Designing a nanobody against a Hydrogenophaga TonB family protein

The target was a TonB family protein from Hydrogenophaga, possibly a single domain of it. The site comprised a strand near its C-terminus and an adjoining loop region near its N-terminus.

Target sequence: MKAITVVAPDYPKWISKVHSGSVLIRFTINPLGLVTGVTPRPDDNPELVRLMTEALETWRFEPPLRDGKPTSVRMNLPFRFAVQ

Starting nanobody sequence: QVQLQESGGGLVQAGGSLRLSCAASGNTSRIYRMGWYRQAPGKEREFVAGITTGGSIRYADSVKGRFTISRDNAKNTVYLQMNSLKPEDTAVYYCAVDVRYRGGVEFPLPYWGQGTQVTVSS

Computed backbone of the complex, before any changes:
Amino acid sequence: MKAITVVAPDYPKWISKVHSGSVLIRFTINPLGLVTGVTPRPDDNPELVRLMTEALETWRFEPPLRDGKPTSVRMNLPFRFAVQ
Amino acid sequence: QVQLQESGGGLVQAGGSLRLSCAASGNTSRIYRMGWYRQAPGKEREFVAGITTGGSIRYADSVKGRFTISRDNAKNTVYLQMNSLKPEDTAVYYCAVDVRYRGGVEFPLPYWGQGTQVTVSS
Repeated sequence: MKAITVVAPDYPKWISKVHSGSVLIRFTINPLGLVTGVTPRPDDNPELVRLMTEALETWRFEPPLRDGKPTSVRMNLPFRFAVQ
Repeated sequence: QVQLQESGGGLVQAGGSLRLSCAASGNTSRIYRMGWYRQAPGKEREFVAGITTGGSIRYADSVKGRFTISRDNAKNTVYLQMNSLKPEDTAVYYCAVDVRYRGGVEFPLPYWGQGTQVTVSS
């Protein structure tokens, strides 16, 4: 599985002074290589979740394959937002 | 521009141990963190352990006290020592490189190798 487009969220310095930390986000890369099903944890920082979700929805991958056939890949990944 | 080579998987009985290796090559000068993720059939790919070039280490709660990550900076290689293995640890283990983006957001590169299978029998 290879990424075609991966863009970091827009995390300006003024936001980083009031919102920082880690979020854990579930999402699916579908058989077309598109990101779907973006699901954060309920207790994660909603502003960081919003920023990361906006970026994730623009990501594109080569269609994932399983035994040569298009498939979905489910992810549950940490994203860290450090104070600037 | 970074190539990852995983090795060390296999079949082991519950309570046993395995040591995984991941070597990074290519344009390695920008590597900030190397780590391990895993995915069992029908489950989500999830974080296991990570280590920065400065030596900071993180573990998933499910593996703390049983798994140890280490790094050989001269070789750009990370190791995952897995002790007290359980059937729940059965998965394909993937190495990944985390890149720090402008603005201080860090996440794994979406490039994943083919992984190494770890199977823990009861």

The structures and outcomes were all computational predictions, not experimental measurements. Numbering runs sequentially along each chain and follows no antibody scheme.

In the starting model, the nanobody's framework residue Arg45 made backbone hydrogen bonds with target Arg74 and Asn76. Farther along that strand, CDR3 residues Glu106 and Gly104 paired with the backbone of target Arg80 and Ala82, while Val105, Phe107 and Pro110 lay on a largely nonpolar surface beside it. Every change below was made in the nanobody, on the running best at the time.

The first step, Y111M, was disfavored by the calculation. Tyr111 in CDR3 only grazed target Met1, and methionine did the same, so the contacts did not explain the loss.

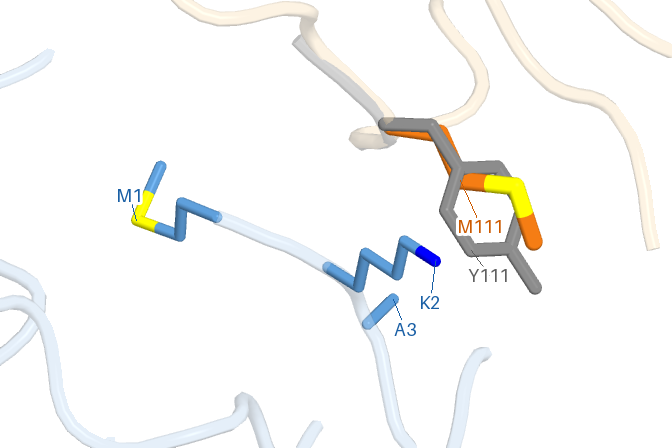
Y111M near target Met1, Lys2 and Ala3, with the old side chain in gray, the new one in orange and target residues in blue. Throughout, dashed lines are the polar contacts of just the one model drawn; the text follows the consensus of the predictions, so the two can differ.

G104S, F107R and P110R together were far inferior by the score, and no reliable pose emerged. Gly104 had hydrogen-bonded to target Ala82, Phe107 had rested on Val6, Ala8, Trp59 and Phe79, and Pro110 on Ala3, Val6 and Phe61. Two positive charges probably suited this hydrophobic surface poorly, although the three effects could not be separated.

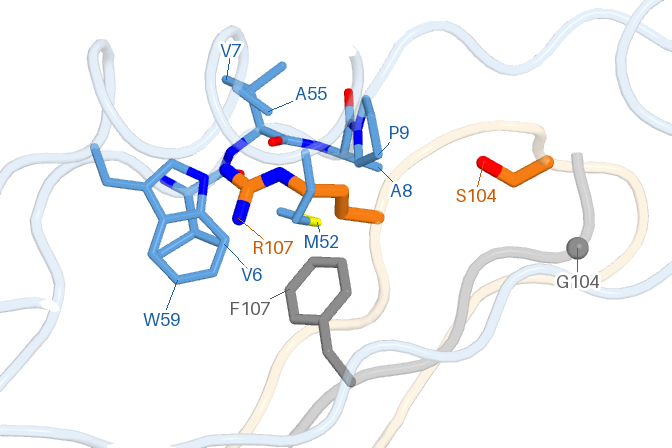
F107R and G104S overlaid on the earlier pose, with target residues including Val6, Ala8 and Trp59.

R33E, in CDR1, was disfavored. Arg33 had sat close to the like charge of target Arg80, and glutamate replaced that pairing with a salt bridge. The chemistry looked attractive, and the contacts gave no reason for the poorer result.

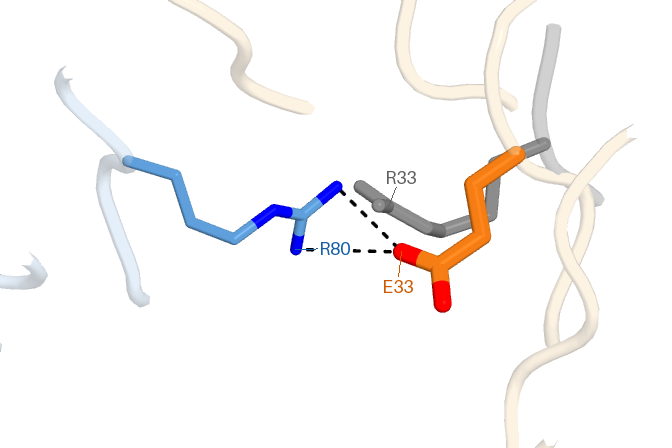
R33E beside target Arg80.

The calculation strongly disfavored G104I, which left the complex without a dependable model. The glycine's bond to target Ala82 used only backbone atoms, which isoleucine also has. The difficulty may therefore have been in the loop's shape, since glycine reaches conformations that are costly for other residues.

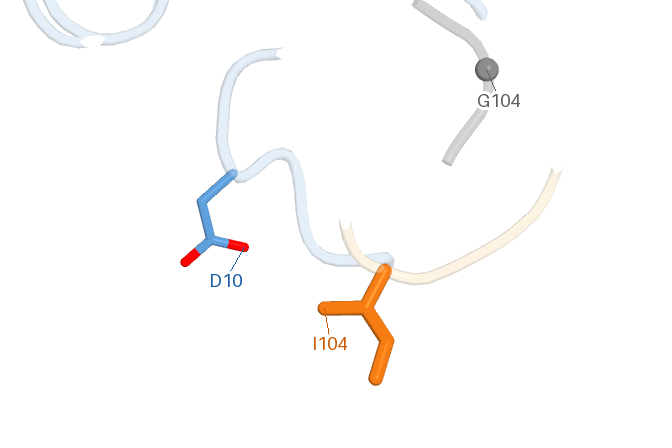
G104I overlaid on the earlier pose, near target Asp10.

P110R on its own was far inferior, again with no trustworthy pose. Proline had offered a compact nonpolar ring to target Ala3, Val6 and Phe61 while restraining the CDR3 backbone. A long, charged arginine would be expected to do neither job well.

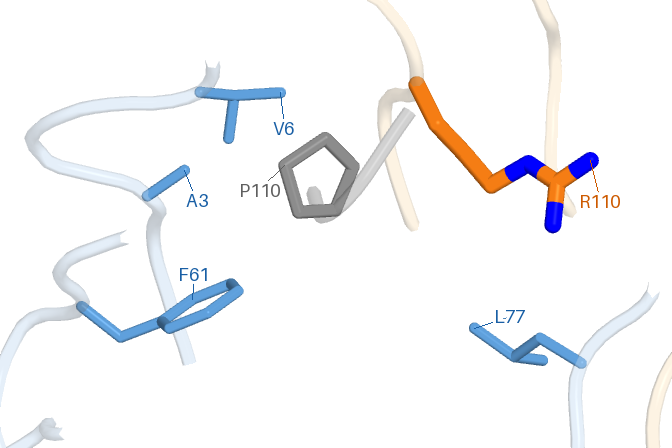
P110R overlaid on the earlier pose, with target Ala3, Val6, Phe61 and Leu77.

Combining Y32L, G104A and Y111F was heavily disfavored, and the nanobody could not be placed with confidence. Tyr32 in CDR1 had made no consistent contact, and Tyr111 had only brushed target Met1. Losing the glycine opposite target Ala82 was the likeliest cause, though it was not isolated here.

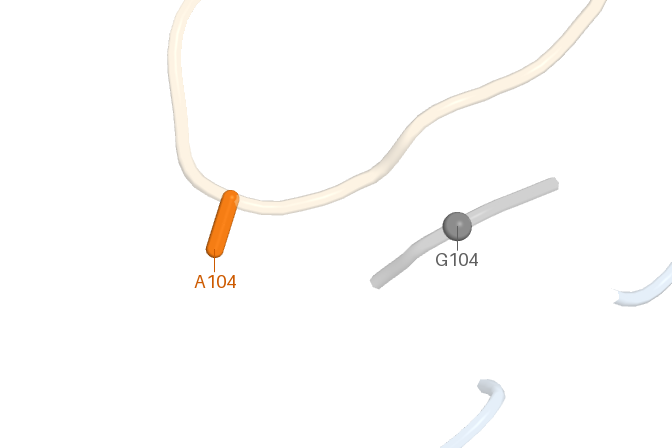
G104A overlaid on the earlier pose, with no target residue near enough to draw.

T53S, D98T and L109G together were superior by the score and became the running best. Position 53 in CDR2 and positions 98 and 109 in CDR3 had no stable target contact before or after. Removing a charge and a bulky side chain may have let CDR3 settle differently, but the contacts offered no explanation, and no single change could be credited.

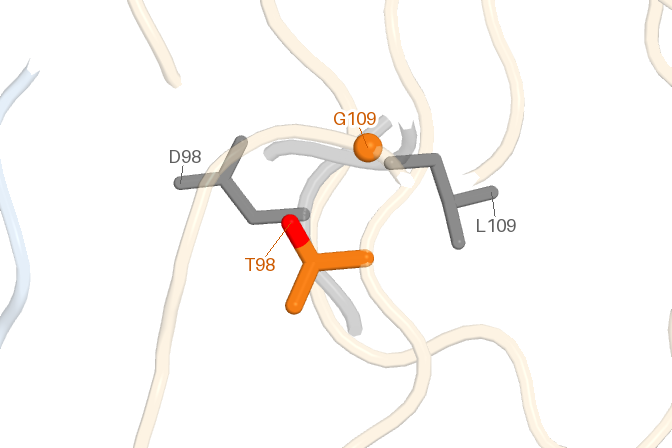
L109G and D98T, with no target residue near enough to draw.

R33E, tried again on this new background, was favored by the calculation and carried forward. This time neither arginine nor glutamate held a steady contact with the target. Elsewhere, target Pro78 gained packing from the nanobody's Pro108 and lost it from Phe47. The benefit was presumably indirect, and the two tests showed that the same change could go either way depending on the surrounding sequence.

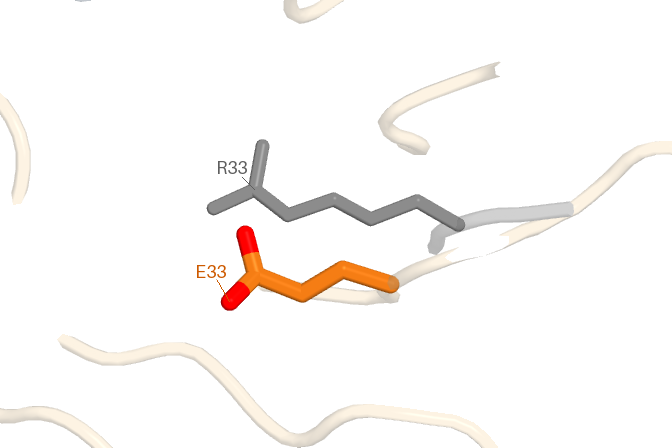
R33E, with no target residue near enough to draw.

The step combining R100T, F107Y and P108L was far inferior and yielded no convincing pose. Arg100 had lacked a regular partner, but Phe107 had filled the patch around target Trp59 and Phe79, and Pro108 had lain against target Leu77 and Pro78. A hydroxyl in that nonpolar patch or the loss of proline's rigidity could each have been responsible.

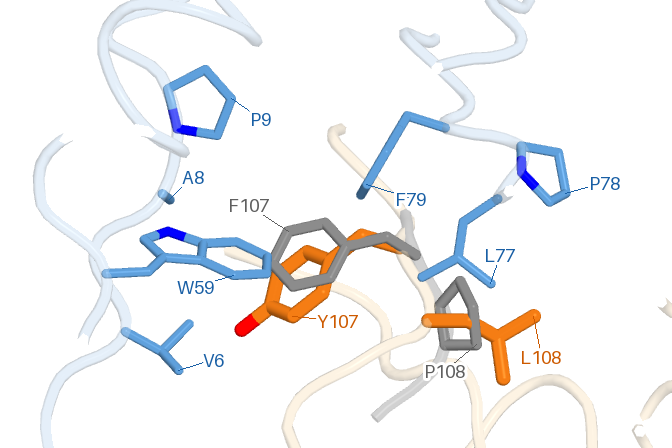
F107Y and P108L with target residues including Val6, Trp59, Leu77, Pro78 and Phe79.

Y101Q, G104E and P110F were strongly disfavored as a set, with the binding mode left uncertain. They removed the tyrosine ring from target Ala8, the glycine opposite Ala82 and the proline on Val6. Phenylalanine kept position 110 nonpolar, but its merit could not be judged alongside another replacement of Gly104.

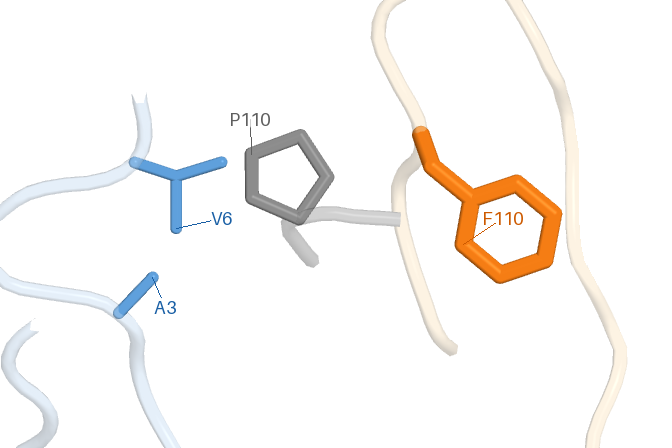
P110F overlaid on the earlier pose, with target Ala3 and Val6.

G103S, V105P and E106D were far inferior by the score, although a pose was retained. Gly103 had made a backbone hydrogen bond to target Gln84, whereas serine only skimmed Pro9, Tyr11 and Gln84. Pro105 kept valine's contacts with target Pro9 and Phe81 but missed Tyr11. Asp106 preserved the backbone bond, packing and salt bridge with target Arg80.

Neighboring contacts went too: Gly104 lost its bond to target Ala82, Pro108 its packing on Pro78, and Trp112 its packing on Leu77. The pattern suggested that the loop had shifted and the end of the strand pairing had frayed.

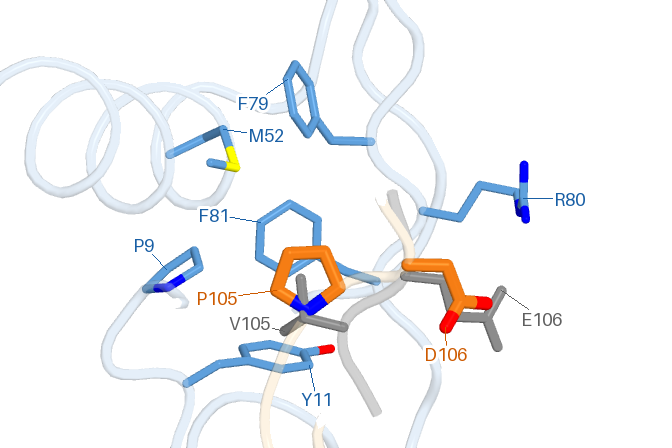
V105P and E106D with target residues including Pro9, Tyr11, Arg80 and Phe81.

The calculation also strongly disfavored Y101P, G103S and V105A, for which it found no secure placement. The original residues had engaged target Ala8, Gln84 and the Pro9, Tyr11 and Phe81 cluster, respectively. The smaller side chains at 101 and 105 would be expected to cover less surface, and the new proline may have distorted the loop.

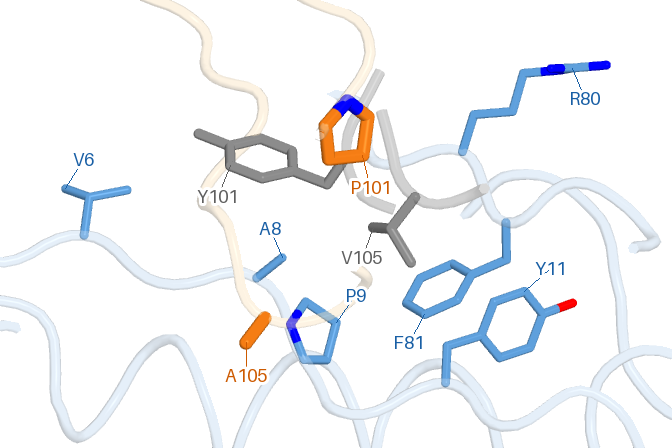
V105A and Y101P overlaid on the earlier pose, with target residues including Ala8, Pro9, Tyr11 and Phe81.

P108S alone was far inferior and gave no reliable complex. Serine is more polar and more flexible than proline, so it plausibly gave up both the packing on target Leu77 and Pro78 and a restraint on CDR3. Lost restraint would also fit the earlier variant carrying leucine here.

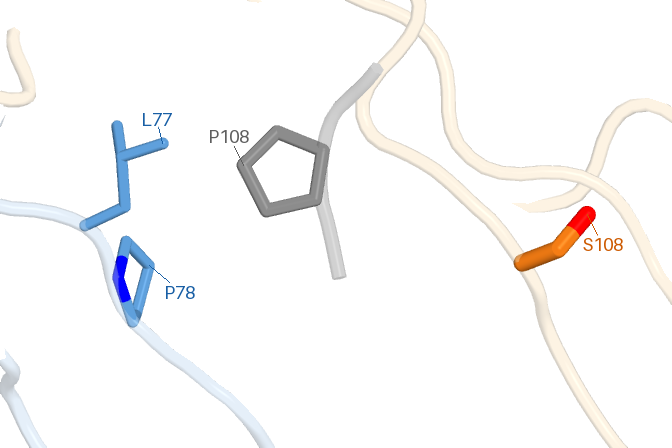
P108S overlaid on the earlier pose, with target Leu77 and Pro78.

T52S, P108S and P110T together were heavily disfavored, and the pose was again unresolved. Thr52 in CDR2 had no persistent contact, while the two prolines had covered target Leu77, Pro78 and Val6. Since P108S had been enough to do this, little could be learned about the other two changes.

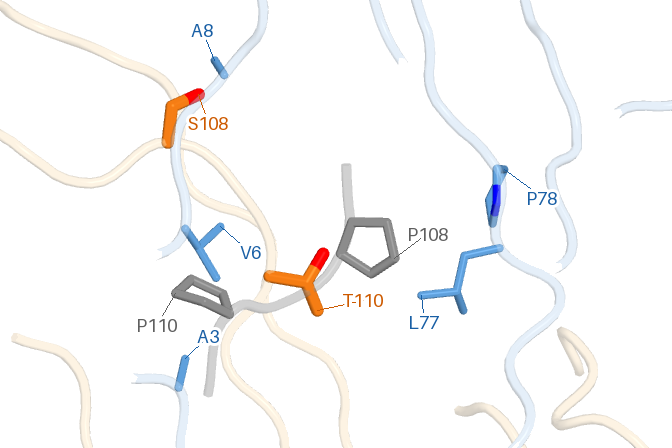
P108S and P110T overlaid on the earlier pose, with target Ala3, Val6, Ala8, Leu77 and Pro78.

V105L was far inferior by the score, with no credible pose. Valine had nestled against target Pro9, Tyr11 and Phe81. Leucine is also hydrophobic, but it is longer and branches farther from the backbone, which suggested that this spot selected for shape.

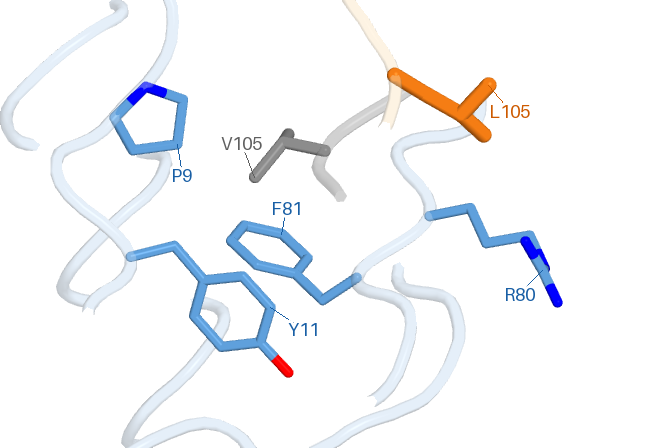
V105L overlaid on the earlier pose, with target Pro9, Tyr11, Arg80 and Phe81.

G103F, G104F and P110N were strongly disfavored, though the complex could still be modelled. Both phenylalanines kept the glycines' backbone bonds, and they added packing, Phe103 on target Asp10 and Tyr11, and Phe104 on Ala82 and Gln84. Asn110 only grazed target Ala3 and Val6, where proline had packed on Val6. Trp112 gained contact with target Met75, while Pro108 left Pro78.

A large side chain could thus be fitted at 104, at least in this combination. The added contacts may have been outweighed by loop strain or by the loss of Pro110.

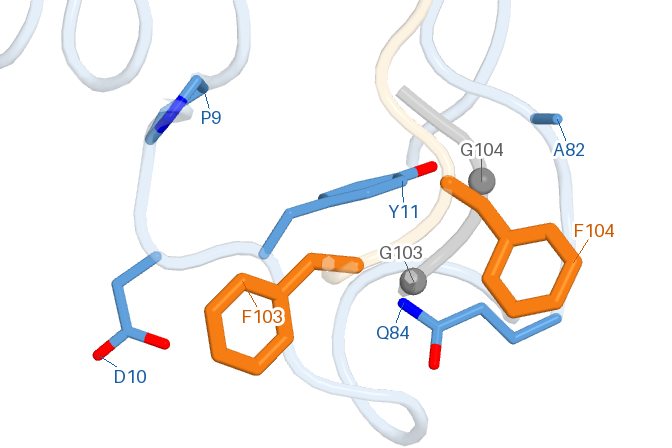
G104F and G103F with target Pro9, Asp10, Tyr11, Ala82 and Gln84.

Y32T was favored by the calculation and became the running best. Tyr32 had by now been brushing target Arg80, and threonine made no steady contact. New packing appeared in the framework, with Tyr37 on target Pro78 and both Glu44 and Trp112 on Met75. Trimming the CDR1 ring may have allowed the nanobody to seat more closely along the strand.

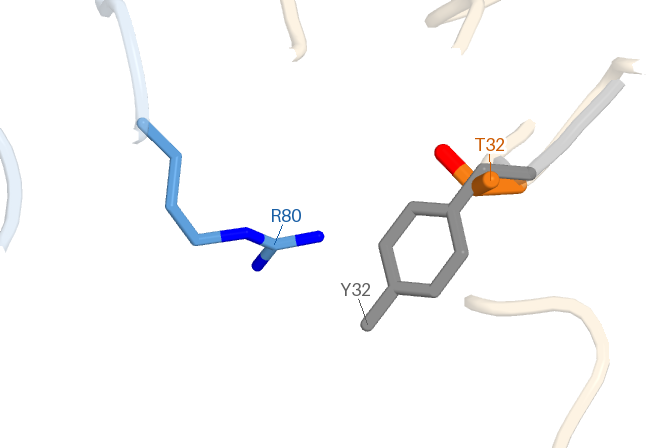
Y32T near target Arg80.

V105M was far inferior to that design. Methionine kept valine's contacts with target Pro9, Tyr11 and Phe81 and added Ala8. However, Glu44 lost its packing on target Met75 and its hydrogen bond to Asn76, and Glu106 no longer packed on Arg80. As with leucine, extra length seemed a poor fit, here perhaps pushing the rest of the interface out of position.

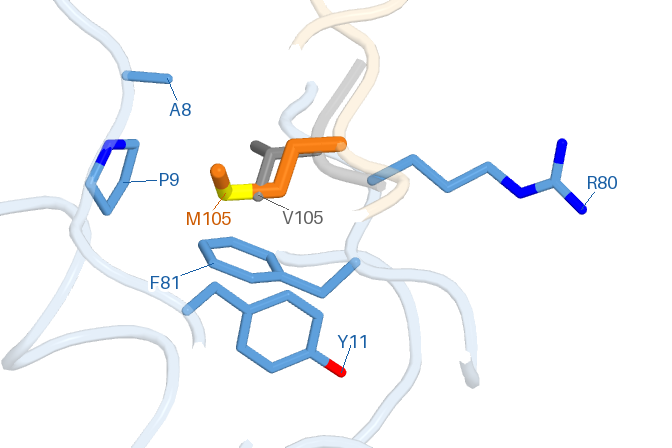
V105M with target Ala8, Pro9, Tyr11, Arg80 and Phe81.

The overall best design carried Y32T, R33E, T53S, D98T and L109G. It was far superior to the start by the score, and its interface was predicted with confidence.

Final nanobody sequence: QVQLQESGGGLVQAGGSLRLSCAASGNTSRITEMGWYRQAPGKEREFVAGITSGGSIRYADSVKGRFTISRDNAKNTVYLQMNSLKPEDTAVYYCAVTVRYRGGVEFPGPYWGQGTQVTVSS

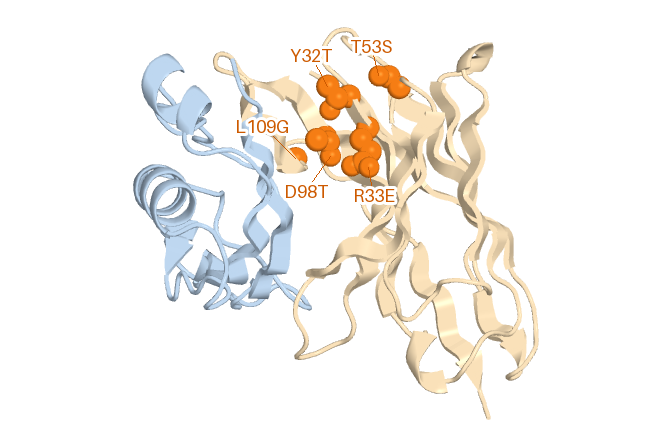
The final complex, with the target in pale blue, the nanobody in pale orange and the side chains that differ from the start as orange spheres.

Against this target, the predictions favored a binder that paired with the strand from Arg74 to Ala82 and covered the nonpolar surface beside it. In the nanobody, Arg45, Gly104 and Glu106 supplied the backbone pairing, supported by hydrogen bonds from Gln39, Gly42 and Gly103. Acidic side chains at 44 and 106 met target Arg26, Arg74 and Arg80, and the aromatic Tyr37 and Trp112 lay over Leu77 and its neighbors. These framework residues were never varied.

Single changes gave the clearest support for keeping glycine at 104, a compact valine at 105 and prolines at 108 and 110. Phe107 and Tyr101 also appeared worth keeping as aromatic cover, though they were changed only in combinations. The calculations argued against longer side chains at 105, polar or charged replacements for the prolines, and trusting an extra contact or salt bridge in isolation. The predicted gains all came from positions with little or no direct contact, mostly through smaller side chains, while the residues carrying the interface stayed as they were.